# Residue replacements in a minibinder against a Paraburkholderia DUF6984 protein

The target was a DUF6984 family protein from Paraburkholderia. Its binding site combined strands and neighbouring loops, with acidic side chains set among hydrophobic ones.

Target sequence: MLRQLTEGETAFIRQIASRLEPADGERLLSDLACARAESQLEDGSLVHFYLDGYVRPAHVGQHTFPFEGRLTDADGAAVCVLLFADPGNRLLELEFLRWADGYLQGPDWATLQIVVKPSPL

Starting binder, 67 residues: MSEEIKEFIEKFGDEEDKILVLRILKYIRQGTAEEKLADIADDHDLSAEEIYYIYEKLREEVEREKQ

Structure prediction before any mutation:
Amino acid sequence: MLRQLTEGETAFIRQIASRLEPADGERLLSDLACARAESQLEDGSLVHFYLDGYVRPAHVGQHTFPFEGRLTDADGAAVCVLLFADPGNRLLELEFLRWADGYLQGPDWATLQIVVKPSPL
Amino acid sequence: MSEEIKEFIEKFGDEEDKILVLRILKYIRQGTAEEKLADIADDHDLSAEEIYYIYEKLREEVEREKQ
């Protein structure tokens, strides 16, 4: 079911955009302004973004933005959050990876720290 | 996750490799792994043969957990 992005999702994406080259950051913020979200998994660990008026290119691949978030889950477990772009560099998906056993329970966005990922590109 | 899978993950020294394993395990447990393998391979610069080999090993470990 399509929904508005949460405050945490929005803030995370804005923080990534502020760290990108200006043109890339502006594009990401423009995408964010027209984005709606849909959780793809029951635990909420994969979120797909739909951009109003945009038809994505055929799925030939995807890539991460060069930053990741680190958070704490509701039970104290470490969580990594990744942001993905499609081949046109448009906002595509957000994914949580829990570093402990079990399903994602409720990531605490107040604990968010952004770290640089080395890009293979 | 079982202690065997935790030990398997801890053997990887590279955080990127640990992320790869965690992603595949998540999707295996969610029942959608085969649909996601191509995307994961692209994200981690792996060939179809490499991602499938890793997937099969992890699928076997998850099946062992259920027994």
């Amino acid at each position: 079911m399509l929904r508005q992005l949460t405050e945490g999702e929005t803030a995370f994406i804005r923080q990534i955009a502020s760290r990108l080259e200006p043109a890339d950051g502006e594009r990401l913020l423009s995408d964010l302004a027209c984005a709606r979200a849909e959780s793809q998994l029951e635990d909420g660990s994969l979120v797909h973004f739909y951009l109003d008026g945009y038809v994505r290119p055929a799925h030939v691949g995807q890539h991460t933005f060069p930053f990741e978030g680190r958070l704490t889950d509701a039970d104290g477990a470490a969580v990594c959050v990744l942001l993905f772009a499609d081949p046109g560099n448009r906002l595509l998906e957000l994914e949580f990876l829990r570093w402990a056993d079990g399903y994602l329970q409720g990531p605490d966005w107040a604990t968010l720290q952004i770290v640089v990922k080395p890009s293979p590109l | 996750m079982s202690e065997e899978i935790k030990e398997f993950i801890e053997k990887f020294g590279d955080e990127e490799d640990k992320i790869l394993v965690l992603r595949i395990l998540k999707y295996i447990r969610q029942g959608t792994a085969e649909e996601k393998l191509a995307d994961i391979a692209d994200d981690h610069d792996l060939s179809a043969e490499e991602i499938y080999y890793i997937y099969e090993k992890l699928r076997e470990e998850v099946e062992r957990e259920k027994q």

The binder faced the site mainly through helices 2 and 3. Each mutant was made from the baseline, the best design so far, and compared with it. All structures and changes in binding were predicted, not measured.

## E15->G

The predicted binding verdict for E15->G in the binder was steady. On helix 2, E15 had formed a salt bridge with target R70 and rested against W99, but also sat near the target's like-charged E68. Glycine kept no stable contact, so the lost attraction and relieved repulsion may have cancelled. The baseline stayed.

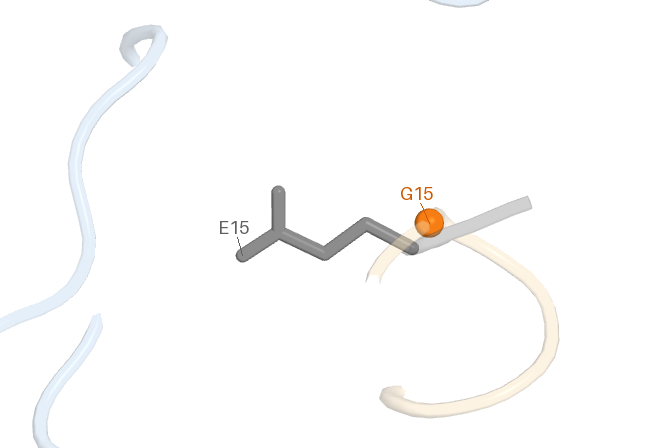
E15->G, with the old side chain gray and the new residue orange; target residues, blue in close-ups, were too distant to draw here. Each close-up shows one of several predicted models, with close polar atoms joined by dashes; the description keeps to bonds found in a majority of the models.

## E15->K

Modelled binding of the target after E15->K remained comparable. Lysine lost the glutamate's contacts without pairing with target E68, while binder D43 shifted from target Q62 to H63 and the T64 backbone. Position 15 apparently contributed little overall, and E15 was retained.

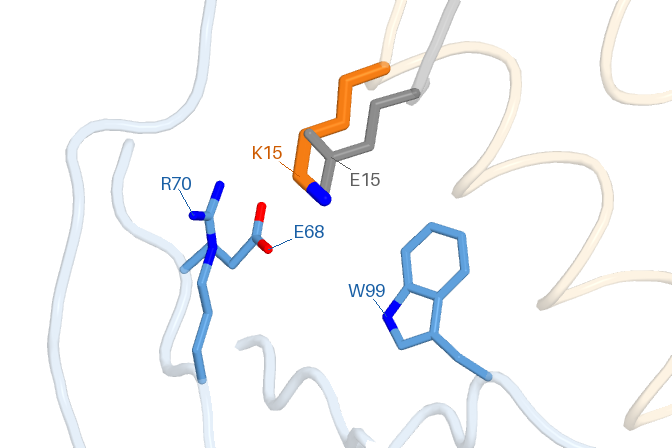
E15->K with target E68, R70 and W99.

## Q30->R

Edited by Q30->R, the binder was expected to bind more strongly. On helix 2, glutamine had only leaned on target L41. Arginine kept that contact, reached target Y103, and formed a salt bridge with target D43 and a hydrogen bond with S45. Its length and charge probably suited this acidic loop, outweighing packing lost by binder K26 and Y27. This mutant became the baseline.

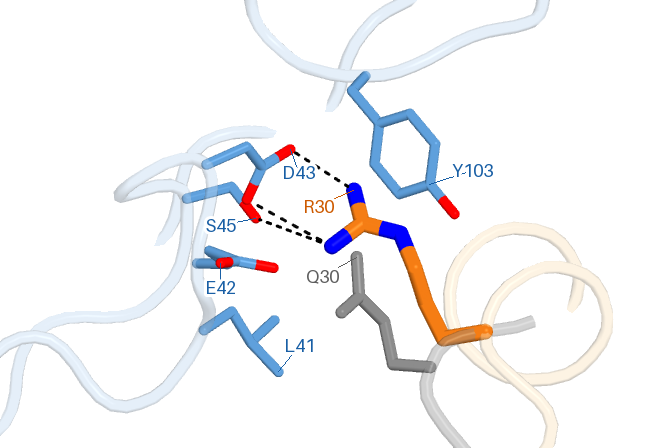
Q30->R with target L41, D43, S45 and Y103.

## S2->V and K26->P

For S2->V with K26->P, the computed verdict was far worse binding, and the binder could not be placed reliably. Loop residue S2 had made no stable target contact. K26, on helix 2, had formed a salt bridge with target E95 and hydrogen bonds to the target's S45 side chain and S45 and F96 backbone. Proline cannot supply these and disrupts helices, a plausible cause, although neither replacement was isolated. Both were dropped.

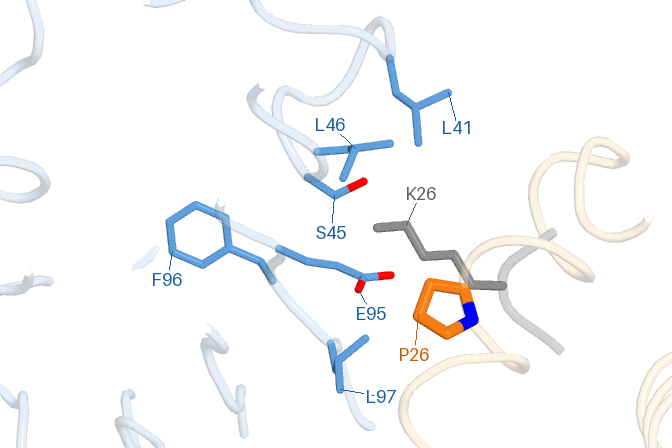
K26->P with target S45, E95 and F96.

## K36->Y

Predicted binding after K36->Y deteriorated. On helix 3, lysine had only grazed target L46, and tyrosine merely brushed target Q40 and L41. Binder M1 also lost its backbone hydrogen bond to target D101. These small changes did not clearly explain the result, and K36 stayed.

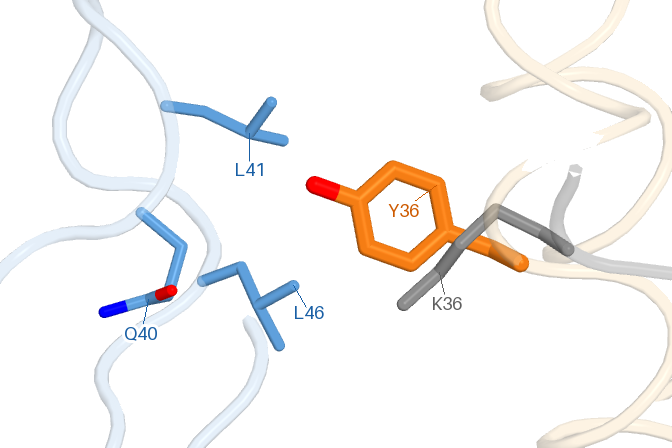
K36->Y with target Q40, L41 and L46.

## K26->F and R30->Q

With K26->F and R30->Q, the binder was expected to bind far less strongly. No reliable complex emerged. Phenylalanine could not reproduce lysine's bonds to target S45, E95 and F96, and glutamine gave up the charge that paired with target D43. The reversal alone seemed insufficient, since earlier designs had docked with Q30, but both replacements may have contributed. Neither was kept.

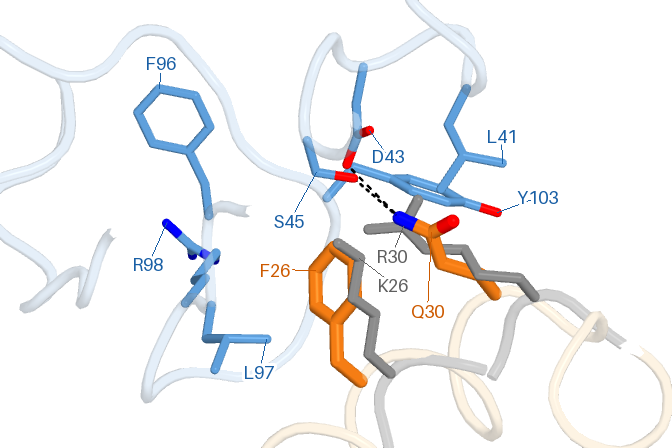
K26->F and R30->Q with target D43, S45, F96 and Y103.

## R23->F

The modelled verdict on R23->F was much worse binding. From helix 2, arginine had lain against target F84 and L97 while forming a salt bridge with E95. The mutant had no dependable bound arrangement, suggesting that a hydrophobic ring could not replace this combination of flexible packing and charge. R23 remained.

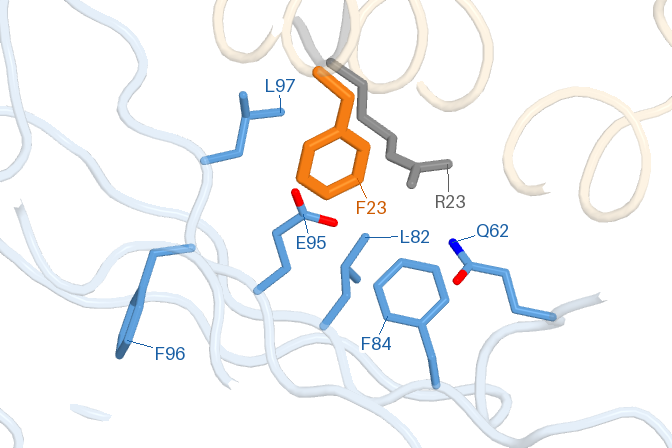
R23->F with target F84, E95 and L97.

## D43->T

Computed binding improved after D43->T in the binder. On helix 3, aspartate had only skimmed target Q62, H63 and F84. Threonine hydrogen-bonded to Q62 and packed against F84, and binder R23 and D42 gained hydrogen bonds to target Q62 and its backbone, respectively. A neutral residue bearing both hydroxyl and methyl groups probably fitted this partly polar, partly aromatic patch better. T43 entered the baseline.

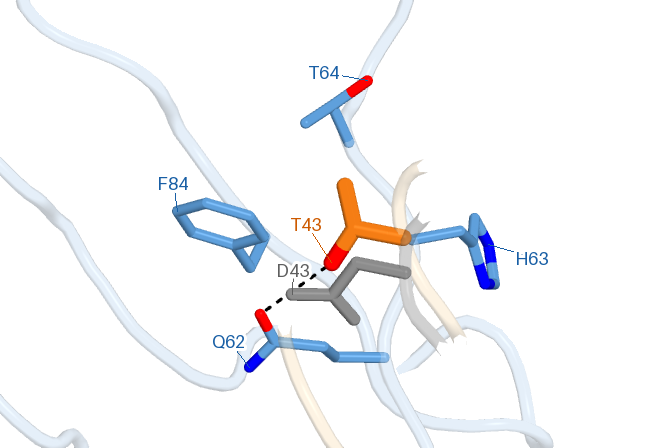
Binder D43->T with target Q62, H63, T64 and F84.

## K36->Y in the T43 background

Given K36->Y, the updated binder was predicted to bind less strongly. Tyrosine now packed against target L46, which lysine had hardly reached, so the contacts did not explain the decline. Losing a positive charge near target E93, the lysine's partner in the starting model, might account for both tyrosine results. The baseline was unchanged.

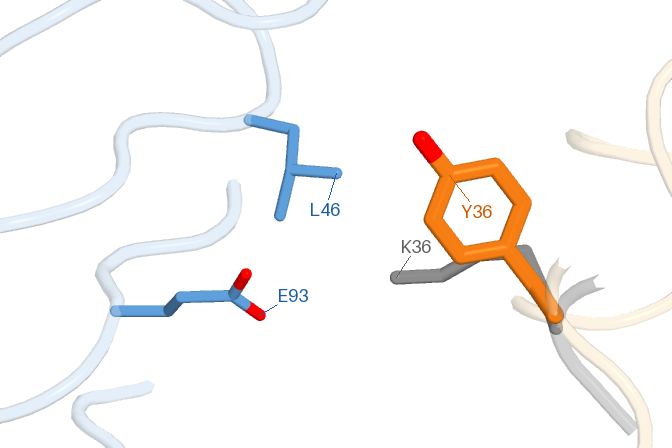
K36->Y with target L46 and E93.

## D42->S

The predicted verdict for D42->S was steady binding. On helix 3, both residues lay against target G61 and hydrogen-bonded to the Q62 backbone, so the charge seemed dispensable. Binder T43 added a backbone-to-backbone hydrogen bond with target Q62, without evident benefit. The mutant was not adopted.

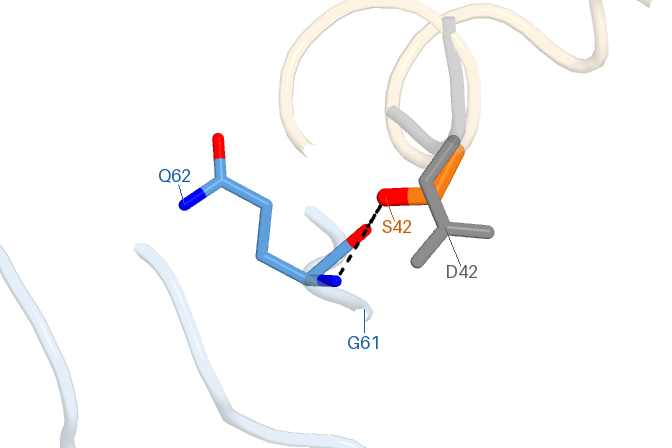
D42->S with target G61 and Q62.

## R29->E

Modelled binding after R29->E remained comparable. This helix 2 position traded a salt bridge with target D101 for a hydrogen bond to the target's G102 backbone, which perhaps compensated for the reversed charge. The baseline kept R29.

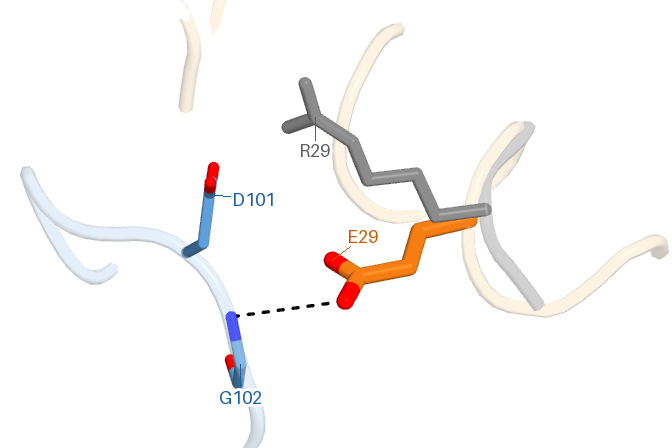
R29->E with target D101 and G102.

## I24->L and D42->S

Edited by I24->L and D42->S, the binder was expected to bind more strongly. Position 24, on helix 2, had no stable target contact before or after. Binder S42 kept the bond to the target's Q62 backbone but lost the G61 contact. Binder T43 gained a backbone bond with Q62, while M1 lost its bond to target D101.

Because D42->S alone had been neutral, the gain presumably required leucine, alone or in combination, perhaps through packing within the binder. Both replacements were carried forward.

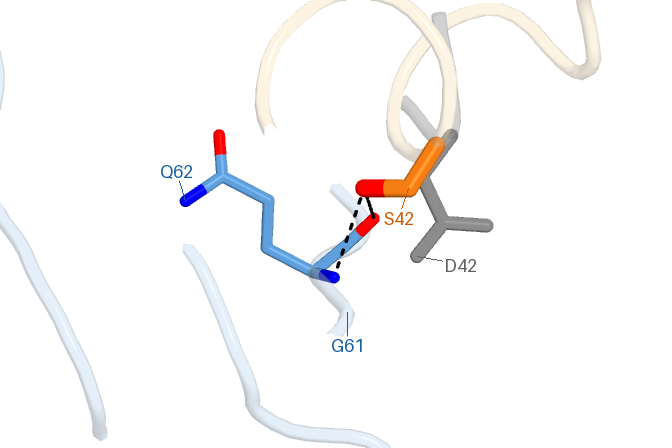
D42->S with target G61 and Q62.

## K26->W

For K26->W, the computed verdict was far worse binding. The binder found no trustworthy placement. Bulky, neutral tryptophan probably could neither fit where lysine had met target S45 and F96 nor balance the charge of target E95. It was discarded.

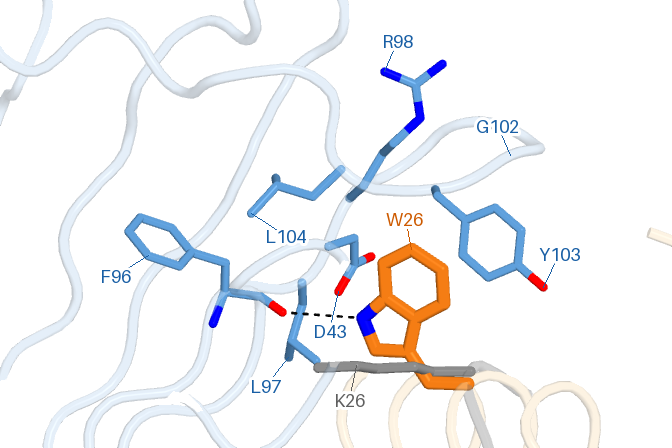
K26->W with target D43, F96, L97, R98 and Y103.

## K26->E

Predicted binding after K26->E deteriorated sharply, again without a reliable complex. Glutamate would put negative charge beside target E95 and could not donate lysine's hydrogen bonds to target S45 and F96, which likely explained the loss. The baseline stood.

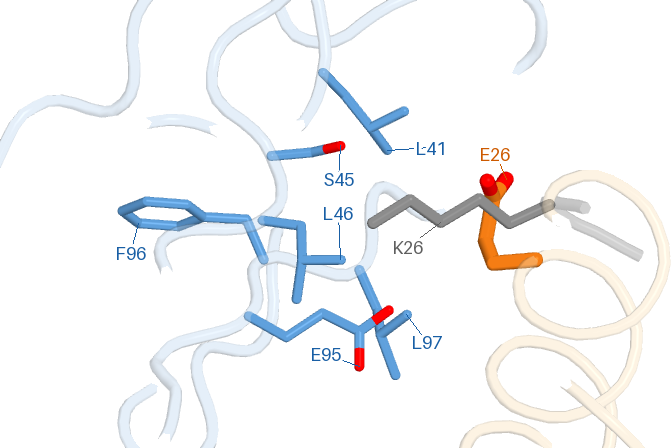
K26->E with target S45, E95 and F96.

## K26->S

With K26->S, the binder was expected to bind far less strongly. It still docked, but serine made no lasting target contact. Binder Y27 exchanged packing on target E95 for target L46, and contacts regained by binder M1 and R30 did not compensate. Since even a small polar residue failed, lysine's reach and charge appeared to matter, beyond simply avoiding a clash. K26 was retained.

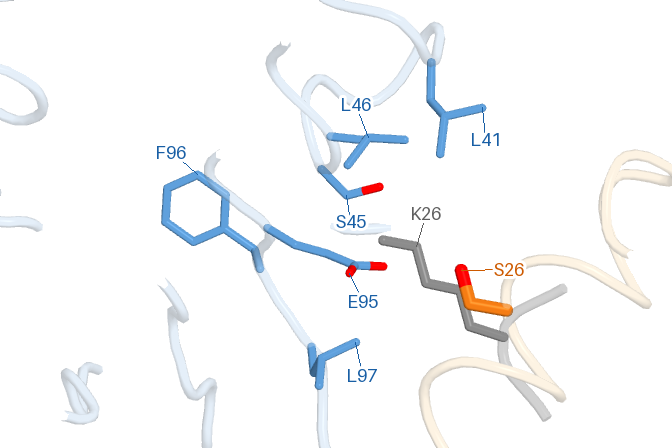
K26->S with target S45, L46, E95 and F96.

## K11->S and R29->K

The modelled verdict on K11->S with R29->K was improved binding. Position 11, on helix 1, had no stable target contact in either form. Binder K29 preserved the salt bridge with target D101 but lost arginine's packing there. Binder M1 regained its backbone bond to D101, binder L22 reached target R98, and binder T43 swapped its hydrogen bonds with target Q62 for packing. These mixed changes offered no clear cause, and neither replacement could be credited alone. Both joined the baseline.

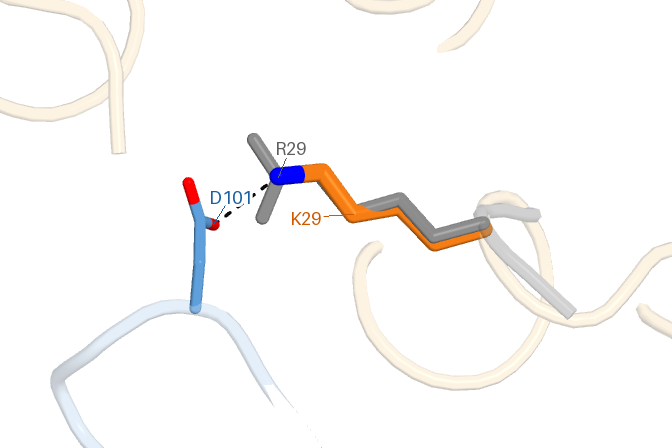
R29->K with target D101.

## T32->V and L46->K

Computed binding after T32->V and L46->K in the binder remained comparable. On helix 3, valine just reached target L41, where threonine had made no stable contact. Binder loop position 46 stayed unengaged. Small gains and losses elsewhere may have balanced: binder K26 added packing against target E95, for example, while R30 lost its hydrogen bond to target S45. Neither replacement was kept.

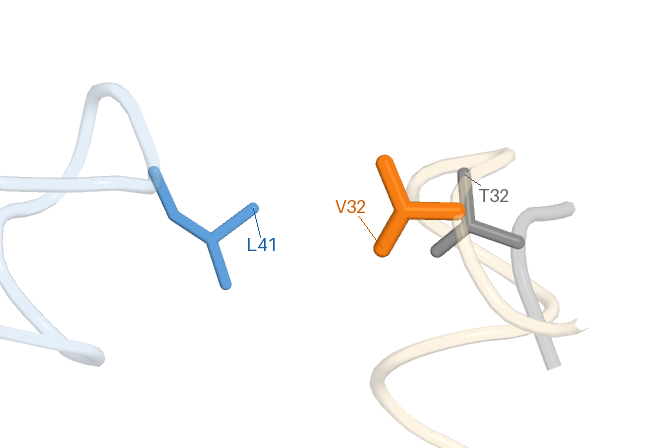
T32->V with target L41.

## The resulting design and the target's preferences

The best design carried K11->S, I24->L, R29->K, Q30->R, D42->S and D43->T. Its predicted binding was far better than that of the start, and its interface was modelled with confidence.

Final sequence: MSEEIKEFIESFGDEEDKILVLRLLKYIKRGTAEEKLADIASTHDLSAEEIYYIYEKLREEVEREKQ

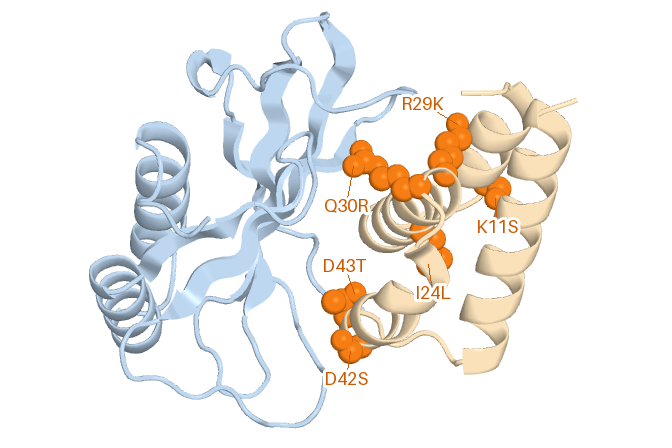
The final complex, with the target pale blue, the binder pale orange and side chains differing from the start as orange spheres.

The predictions favored long, positively charged side chains along one face of binder helix 2. K26 engaged target S45, E95 and the F96 backbone. R23 paired with target E95 while lying against F84 and L97, and R30 reached target D43, S45 and Y103. Binder L22 and Y27 supplied neighbouring packing, though neither was varied. On helix 3, neutral threonine at binder position 43 was preferred to aspartate beside target Q62 and F84.

Binder positions 15, 29 and 42 tolerated changes of charge, and S11, L24, K29 and S42 were favored only as the pairs tested. The predictions argued against replacing binder K26, even with a small polar residue, and against exchanging the basic residues at binder positions 23 and 36 for the aromatic ones tried.